The target was a DUF6950 domain-containing protein, possibly represented here by a single domain. Its site combined a helical face, which mixed hydrophobic and acidic side chains, with neighbouring strands that offered a nonpolar patch and an arginine, and with loop residues at the edge.

Target sequence: MAGVITAAEVLDAAFDEMGGPFGWEGQSDCSATACAAWRRLTGIDLMAGLRGLYANRAEALALIRSRGGFTPMWRLQAASWGLREGREATGAIGVIHVDGERYRVLGLCMRPGLWVAKSLTGAAVCPATVEACWNA

The starting binder, an antibody Fv: VH: EVTLKESGPALVKPTQTLTLTCTFSGFSLGSKGRQVGWIRQPPGKALEWLANIDSSDQKSYNPSLKNRLTISKDTSKNQVVLTMTNMDPVDTATYYCARKYKFSYDVWGQGTMVTVSS VL: DIQMTQSPSSLSASVGDRVTITCLASEDFGIYLAWYQQKPGKAPKLLIYAADLQGSGVPSRFSGSGSGTDYTLTISSLQPEDFATYYCQQGRSQPGTFGGGTKVEIK

Structure prediction before any mutation:
């Protein structure tokens, strides 16, 4: 059915974009890879306007800080695409807290409570609590 | 279409070193999220994982065989090579290479039977 | 190392039966469990990945379930072509350990 995103499609997109080592150069961090995977699924490019604004960790943190923090930054980015904050559902992109971790990441929803996100070595499927998420 | 094919000797004498080559097509180890591994199966017995290599040249080995195994890749030739030293008759098995993708081995070669006998 | 214990090691069943195969892990490794089918003289074929997602071309009668350390493969209505050996495997950490296998035989 057109417009229905499945968990298998989420995982396909995640593995195509989140594989390999983690880095801060602008293409292999949690945000860049999640947005790239979501672009495959939806055609929406949430990295538009952010691409090229950082090339290392210090610059990434400065960008996040200049936008009011990680979650406020993604709320602004999503709003610029006309997206309303929504419920956790398969195919959503969102700011999550991975269970047992103290920081936020951007990930894709496989199903409520279970997300895929970039880890140090590639895509990881993890239990997580959503802070904010968006559906296409 | 993704395919993998194992090549190497069918017969090895005890103490010799086995070298197996996996030649694959339809994907590249330069691509994210794909890995190639080796699995063996002695006649009538269970599958035994041997080794794995990913696009970043990260390697992993079965701990019980680690001192005997070496895995390497040649990305330009779409090849992965497994070397196993000090072969013994108990190592007689079918050796498979397979692509790992999405946490599992989704495409397998046909396997190559290796007999270790004096 | 994560140990994978598969049970039963063999079973006999009739066409049309519901068959359940269990895989127990020595520790929680998340949902990175796969199930494979292997027929004599053939390479294994992926049936289930990520604990409950069907591989390409896999009939709907095959389903996976479970979490933590306990995982199950179910064949809802056994067909003649399903007589084979089934293996589970954890795919998260090294080594990617296989279970000992379950041979499903007719009758």
């Amino acid at each position: 059915m057109a417009g229905v995103i499945t968990a298998a499609e989420v995982l396909d997109a995640a593995f195509d974009e989140m594989g390999g080592p983690f880095g801060w150069e602008g293409q292999s961090d949690c945000s860049a890879t999640a947005c790239a995977a979501w672009r495959r699924l939806t055609g929406i490019d949430l990295m538009a306007g952010l691409r090229g604004l950082y090339a290392n960790r210090a610059e990434a943190l400065a960008l996040i800080r200049s936008r009011g923090g990680f979650t406020p930054m993604w709320r602004l980015q999503a709003a610029s695409w006309g997206l309303r904050e929504g419920r956790e559902a398969t195919g959503a992109i969102g700011v999550i807290h991975v269970d047992g971790e103290r920081y936020r990441v951007l990930g894709l929803c496989m199903r409520p409570g279970l997300w895929v996100a970039k880890s140090l070595t590639g895509a990881a499927v993890c239990p997580a609590t959503v802070e904010a998420c968006w559906n296409a | 279409e993704v395919t993998l094919k194992e090549s190497g000797p069918a017969l090895v004498k005890p103490t010799q070193t086995l070298t197996l080559t996996c030649t694959f097509s339809g994907f590249s180890l330069g691509s994210k999220g794909r890995q190639v591994g080796w699995i063996r199966q002695p006649p009538g017995k269970a599958l035994e994982w041997l080794a794995n290599i990913d696009s970043s040249d990260q390697k992993s080995y079965n701990p019980s065989l680690k001192n005997r195994l070496t895995i390497s890749k040649d990305t330009s030739k779409n090849q992965v090579v497994l070397t196993m030293t000090n072969m013994d008759p108990v190592d007689t098995a079918t050796y498979y290479c397979a692509r790992k993708y999405k946490f599992s081995y989704d495409v397998w070669g046909q396997g190559t039977m290796v007999t270790v006998s004096s | 190392d994560i140990q994978m214990t598969q049970s039963p090691s063999s079973l006999s069943a009739s066409v049309g039966d519901r068959v359940t195969i269990t895989c127990l892990a020595s520790e929680d490794f998340g949902i990175y469990l796969a199930w494979y089918q292997q027929k004599p003289g053939k390479a294994p074929k992926l049936l289930i990945y990520a604990a409950d997602l069907q591989g390409s071309g896999v009939p709907s009668r095959f389903s996976g379930s479970g979490s933590g350390t306990d995982y199950t493969l179910t064949i809802s209505s056994l067909q003649p072509e399903d007589f084979a050996t089934y293996y589970c495997q954890q795919g998260r950490s090294q080594p990617g350990t296989f279970g000992g296998g379950t041979k499903v035989e007719i009758k």

All structures and binding outcomes described here came from computational prediction rather than measurement. Numbering runs sequentially along each chain, and antibody residues are marked heavy-chain or light-chain.

In the starting model, heavy-chain Tyr101, Lys102 and Phe103 of CDR-H3 gathered around target Phe15. Salt bridges joined heavy-chain Arg34 to target Asp16, heavy-chain Lys102 to target Asp12, and light-chain Asp52 to target Arg111. Light-chain Ile31 and Tyr32 lay against target Val125.

The first round introduced heavy-chain p.Asp54Arg in CDR-H2, and predicted binding was improved over the start. The aspartate had made no steady contact with the target, whereas the arginine just reached target Thr121 in a loop. Elsewhere, heavy-chain Lys102 lost its packing against target Asp12. The longer reach or the reversed charge may have suited a site bearing acidic residues, but so faint a contact does not fully explain the gain. This variant became the running best.

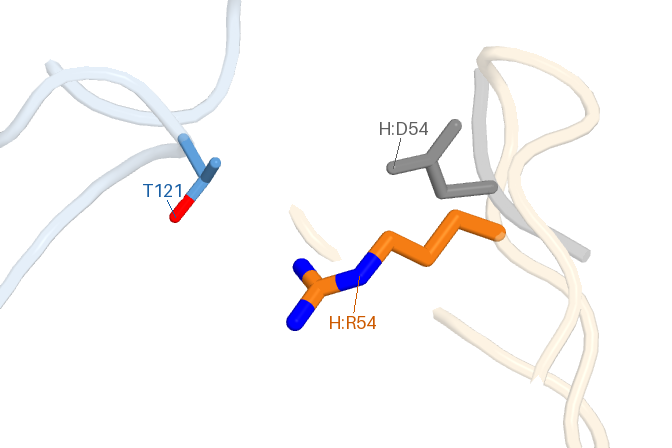
Heavy-chain p.Asp54Arg beside target Thr121, with the old side chain in gray, the new one in orange and the target's residues in blue. The close-ups each come from a single predicted structure, whose polar contacts are dashed; the text follows the consensus of the predictions, so the two can differ.

Light-chain p.Asp52Asn in CDR-L2 came next and was predicted to diminish binding sharply. The aspartate had formed a salt bridge with target Arg111, and with asparagine the antibody could no longer be placed reliably on the target. Asparagine has nearly the same size and can still form hydrogen bonds, which suggested that the negative charge was what mattered. The aspartate was retained.

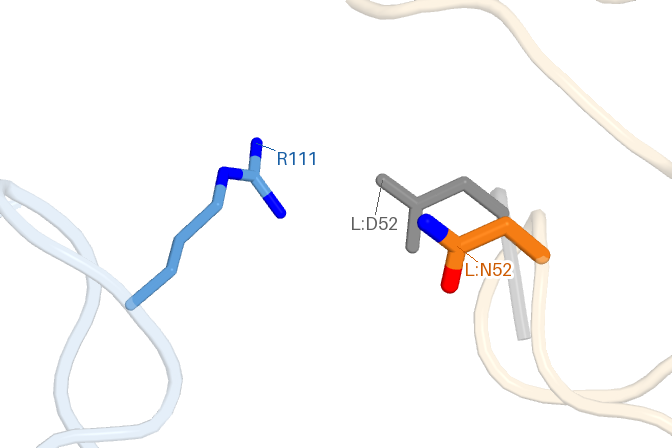
Light-chain p.Asp52Asn with target Arg111.

With light-chain p.Gly30Ile in CDR-L1, the modelled interaction got stronger. Glycine had offered no consistent contact, but isoleucine rested against target Leu114 and Pro127 on the strands. Light-chain Leu53 also gained a contact with target Ala8. A branched hydrocarbon side chain probably helped by covering nonpolar surface that glycine had left open. The substitution joined heavy-chain Arg54 in the running best.

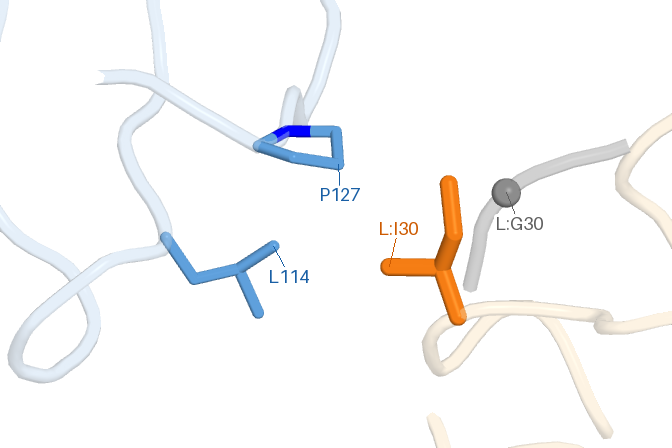
Light-chain p.Gly30Ile with target Leu114 and Pro127.

The fourth round tried heavy-chain p.Ser31Asn in CDR-H1, and predicted binding was essentially unchanged. Neither residue held a steady contact with the target in this comparison, so exchanging one small polar side chain for another apparently had little to act on. The running best kept its serine.

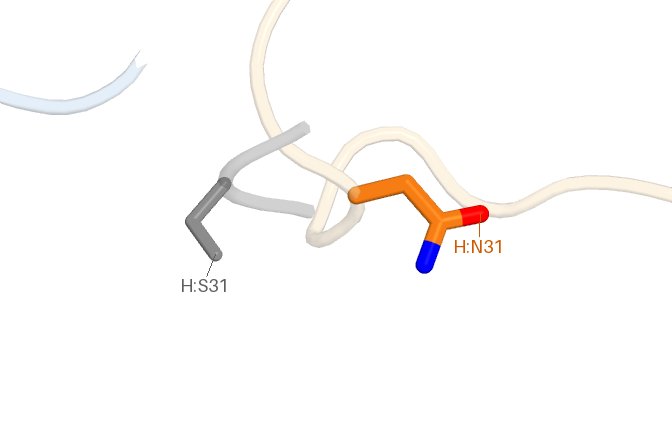
Heavy-chain p.Ser31Asn, with the earlier binder laid onto the new pose and no target residue near enough to draw.

For light-chain p.Asp52Gly, the predicted effect was strongly negative. Glycine removed the side chain that had paired with target Arg111, and no dependable binding arrangement emerged. Extra backbone flexibility may have contributed, but loss of charge was the feature shared with the asparagine variant. The substitution was dropped.

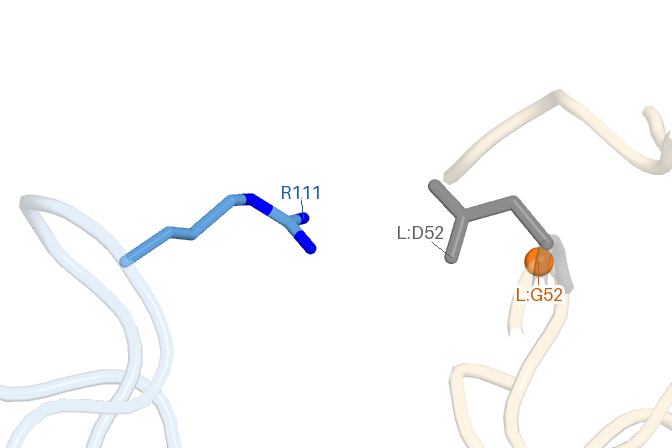
Light-chain p.Asp52Gly with target Arg111.

Heavy-chain p.Phe103Leu in CDR-H3 was predicted to boost binding. Leucine touched the same target residues as phenylalanine, Phe15 and Val125, while the contacts around it changed. Heavy-chain Gln58 gained a contact with target Thr121, heavy-chain Tyr101 made a hydrogen bond to target Asp16 that the running best had lacked, and heavy-chain Lys102 again lay against target Asp12. The smaller side chain may have preserved the hydrophobic contact while letting its neighbours settle closer. Leucine was carried forward.

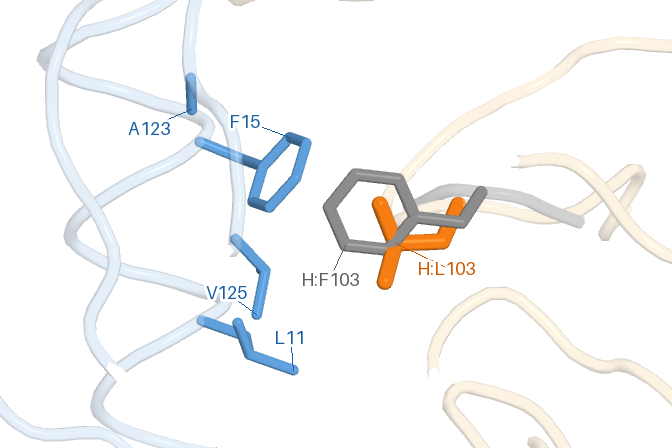
Heavy-chain p.Phe103Leu among target Leu11, Phe15, Ala123 and Val125.

In the seventh round, heavy-chain p.Gly33Asn in CDR-H1 made the modelled interaction weaker. Glycine had only grazed target Phe15 and Gly19. Asparagine pressed against both and formed hydrogen bonds to the backbone of target Phe15 and Ala123. However, the salt bridge from heavy-chain Arg34 to target Asp16 disappeared, as did the contact between heavy-chain Gln58 and target Thr121. Making room for a side chain seemed to cost more than the new hydrogen bonds returned, and glycine stayed.

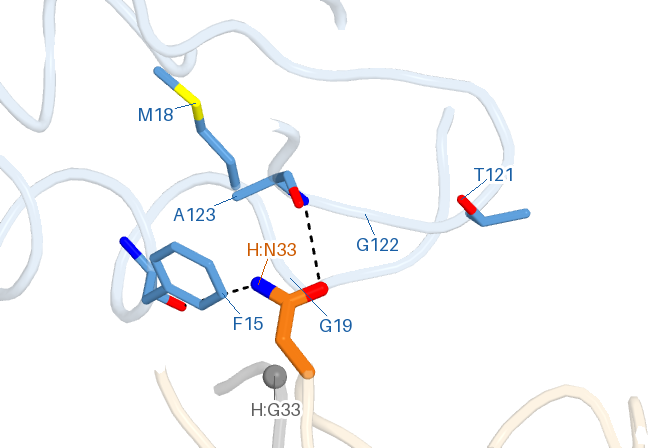
Heavy-chain p.Gly33Asn with nearby target residues, including Phe15, Gly19, Thr121 and Ala123.

Light-chain p.Ala50Tyr in CDR-L2 greatly reduced predicted binding. Alanine had sat just within reach of target Leu11, Met110 and Arg111, where the helix met the strands. The tyrosine variant yielded no trustworthy pose, so its contacts could not be read. The likeliest explanation was that a space suited to a methyl group could not take an aromatic ring. The running best was left as it stood.

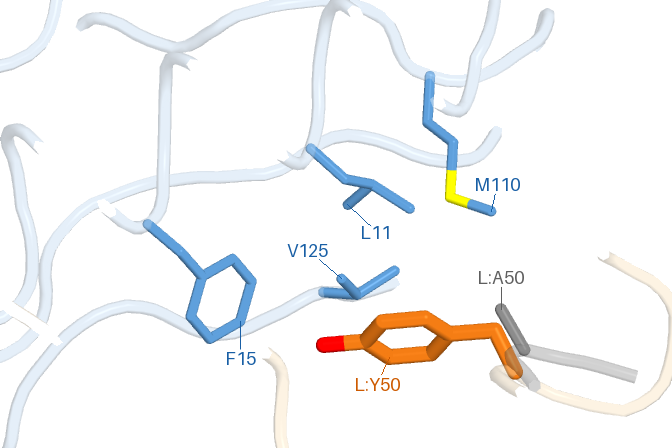
Light-chain p.Ala50Tyr with target Leu11, Phe15, Met110 and Val125.

The next substitution, light-chain p.Tyr32Phe in CDR-L1, was predicted to be harmful. Tyrosine had both leaned on target Val125 and formed a hydrogen bond to its backbone. Phenylalanine kept the packing but lacked the hydroxyl needed for the bond. Since the two residues differ only by that group, the result pointed to a useful polar anchor on the strand. Tyrosine was kept.

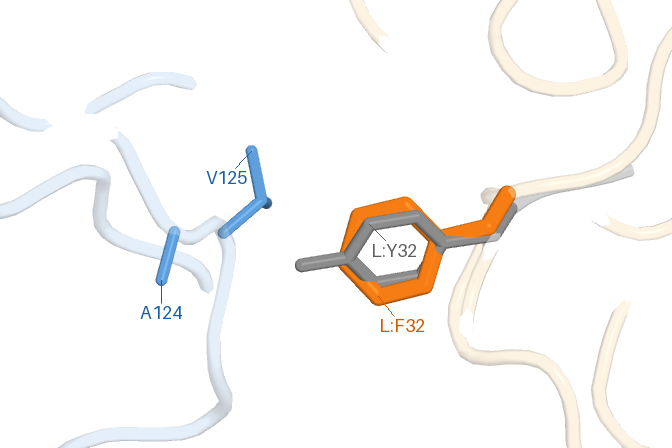
Light-chain p.Tyr32Phe with target Ala124 and Val125.

After light-chain p.Leu53Trp in CDR-L2, the modelled interaction got much weaker. Leucine had rested on target Ala8 in the helix, whereas tryptophan left the placement of the antibody uncertain. Its large, rigid ring system may have been too bulky for such a close approach to the helix. Leucine remained in the running best.

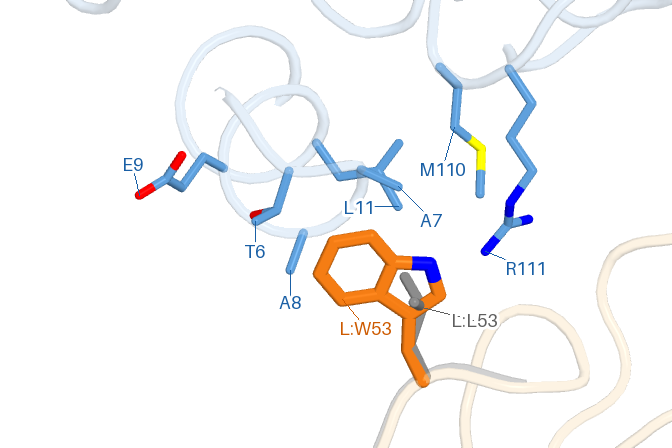
Light-chain p.Leu53Trp laid onto the earlier design's pose, with target residues including Ala7, Ala8, Leu11 and Arg111.

The eleventh round tested light-chain p.Asp52Ala, and predicted binding was severely reduced. Alanine could not replace the salt bridge to target Arg111, and the complex had no convincing arrangement. Because alanine is small without being as flexible as glycine, this strengthened the inference that the missing carboxylate was responsible. It was not adopted.

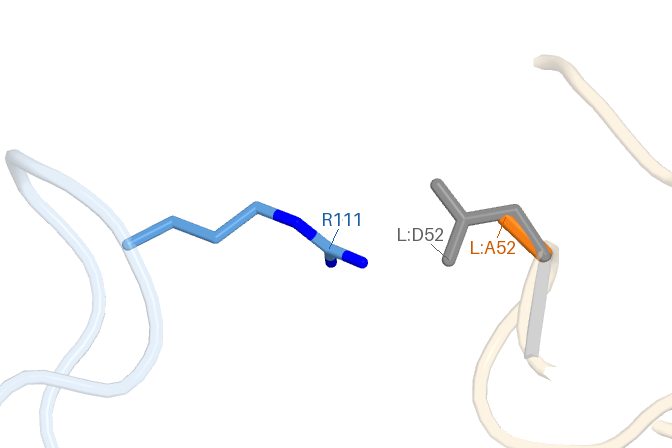
Light-chain p.Asp52Ala laid onto the earlier design's pose, with target Arg111.

Light-chain p.Asp52Tyr followed, with a large negative predicted effect. An aromatic ring can in principle stack against arginine, but exchanging the salt bridge to target Arg111 for that possibility gave no reliable pose. Aspartate stayed. Replacements ranging from glycine to tyrosine had now fared alike, and all of them lacked its charge.

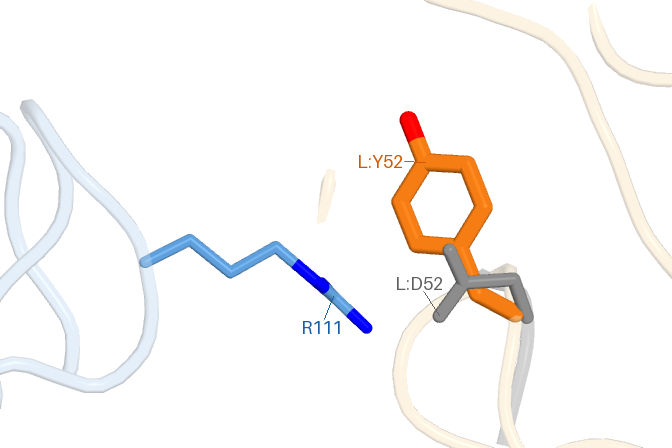
Light-chain p.Asp52Tyr laid onto the earlier design's pose, with target Arg111.

Heavy-chain p.Lys102Val in CDR-H3 was predicted to be harmless, though it brought no clear gain. Lysine had lain along target Leu11, Asp12 and Phe15 and formed a salt bridge with that aspartate. Valine kept only the contacts with target Leu11 and Phe15. This suggested that nonpolar packing was enough here, and that this salt bridge was far more dispensable than the one to target Arg111. The running best retained lysine.

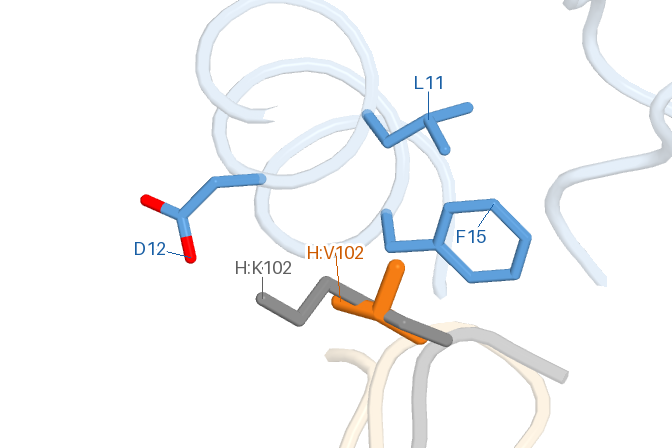
Heavy-chain p.Lys102Val with target Leu11, Asp12 and Phe15.

Heavy-chain p.Gly33Trp was predicted to diminish binding greatly. Where glycine had merely brushed the target, tryptophan lay against target Phe15, Gly19 and Gly122. Meanwhile, heavy-chain Gln58 lost target Thr121, and heavy-chain Lys102 lost target Leu11. As with asparagine, local gains came with losses elsewhere, and the heavier penalty for the larger residue was consistent with crowding. Glycine was again kept.

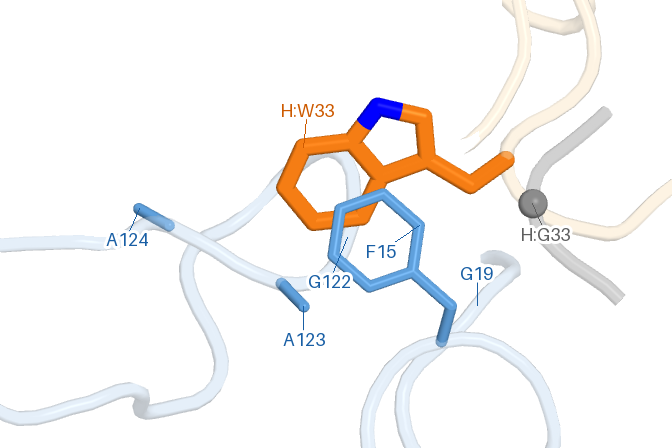
Heavy-chain p.Gly33Trp with target Phe15, Gly19, Gly122, Ala123 and Ala124.

Light-chain p.Ile31Val in CDR-L1 was predicted to be helpful. In the running best, isoleucine had contacted target Met110, Leu114 and Val125. Valine, shorter by one carbon, kept the first two and gave up the third. It may have fitted the strands more comfortably, although the contacts alone did not explain the improvement. The substitution was adopted.

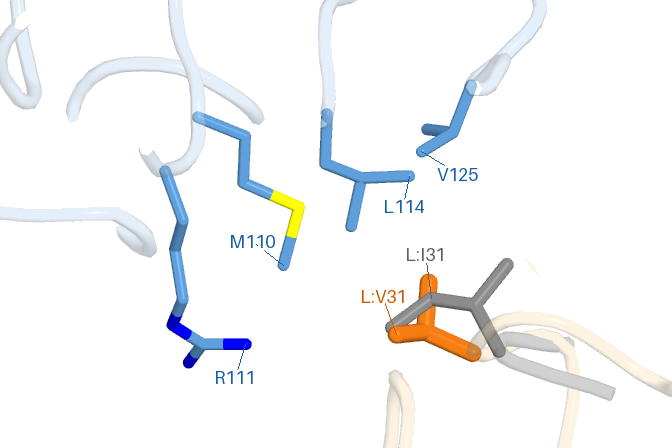
Light-chain p.Ile31Val with target Met110, Arg111, Leu114 and Val125.

That round produced the best design overall, carrying heavy-chain p.Asp54Arg + p.Phe103Leu and light-chain p.Gly30Ile + p.Ile31Val. Its predicted binding was greatly improved over the start, and its interface was modelled with confidence.

Final design: VH: EVTLKESGPALVKPTQTLTLTCTFSGFSLGSKGRQVGWIRQPPGKALEWLANIRSSDQKSYNPSLKNRLTISKDTSKNQVVLTMTNMDPVDTATYYCARKYKLSYDVWGQGTMVTVSS VL: DIQMTQSPSSLSASVGDRVTITCLASEDFIVYLAWYQQKPGKAPKLLIYAADLQGSGVPSRFSGSGSGTDYTLTISSLQPEDFATYYCQQGRSQPGTFGGGTKVEIK

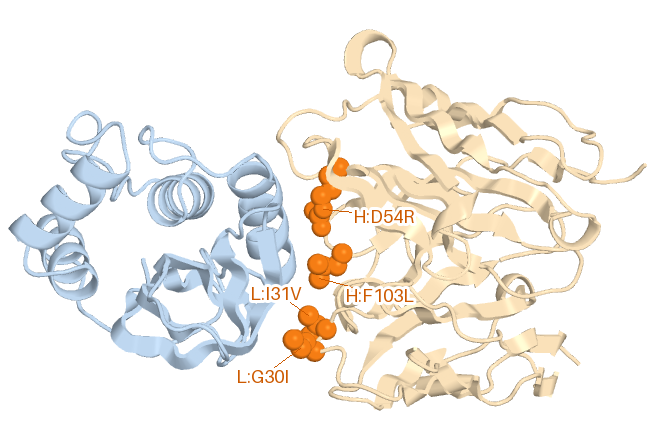
The whole final complex, with the target in pale blue, the binder in pale orange and the side chains that differ from the start as orange spheres.

In the final model, heavy-chain Arg54 lay against target Thr121 and formed a hydrogen bond to its backbone. Heavy-chain Ser31 made a backbone-to-backbone hydrogen bond with target Gly20. Light-chain Ile30 and Val31 shared the strand patch, the former covering target Pro127 and the latter target Met110 and Leu114.

Taken together, the predictions favored a binder with two polar anchors on the strands: light-chain Asp52, whose negative charge met target Arg111, and light-chain Tyr32, whose hydroxyl reached the backbone of target Val125. Around these they favored moderately sized aliphatic side chains, namely light-chain Ile30 and Val31 on the strand patch and heavy-chain Leu103 against target Phe15 and Val125. Arginine was preferred to aspartate at heavy-chain position 54, and either lysine or valine served at heavy-chain position 102. Heavy-chain Arg34 and Tyr101 engaged target Asp16, although neither was tested by substitution. The predictions argued against removing either anchor and against adding bulk at heavy-chain Gly33, light-chain Ala50 or light-chain Leu53, where the fit appeared to leave little spare room.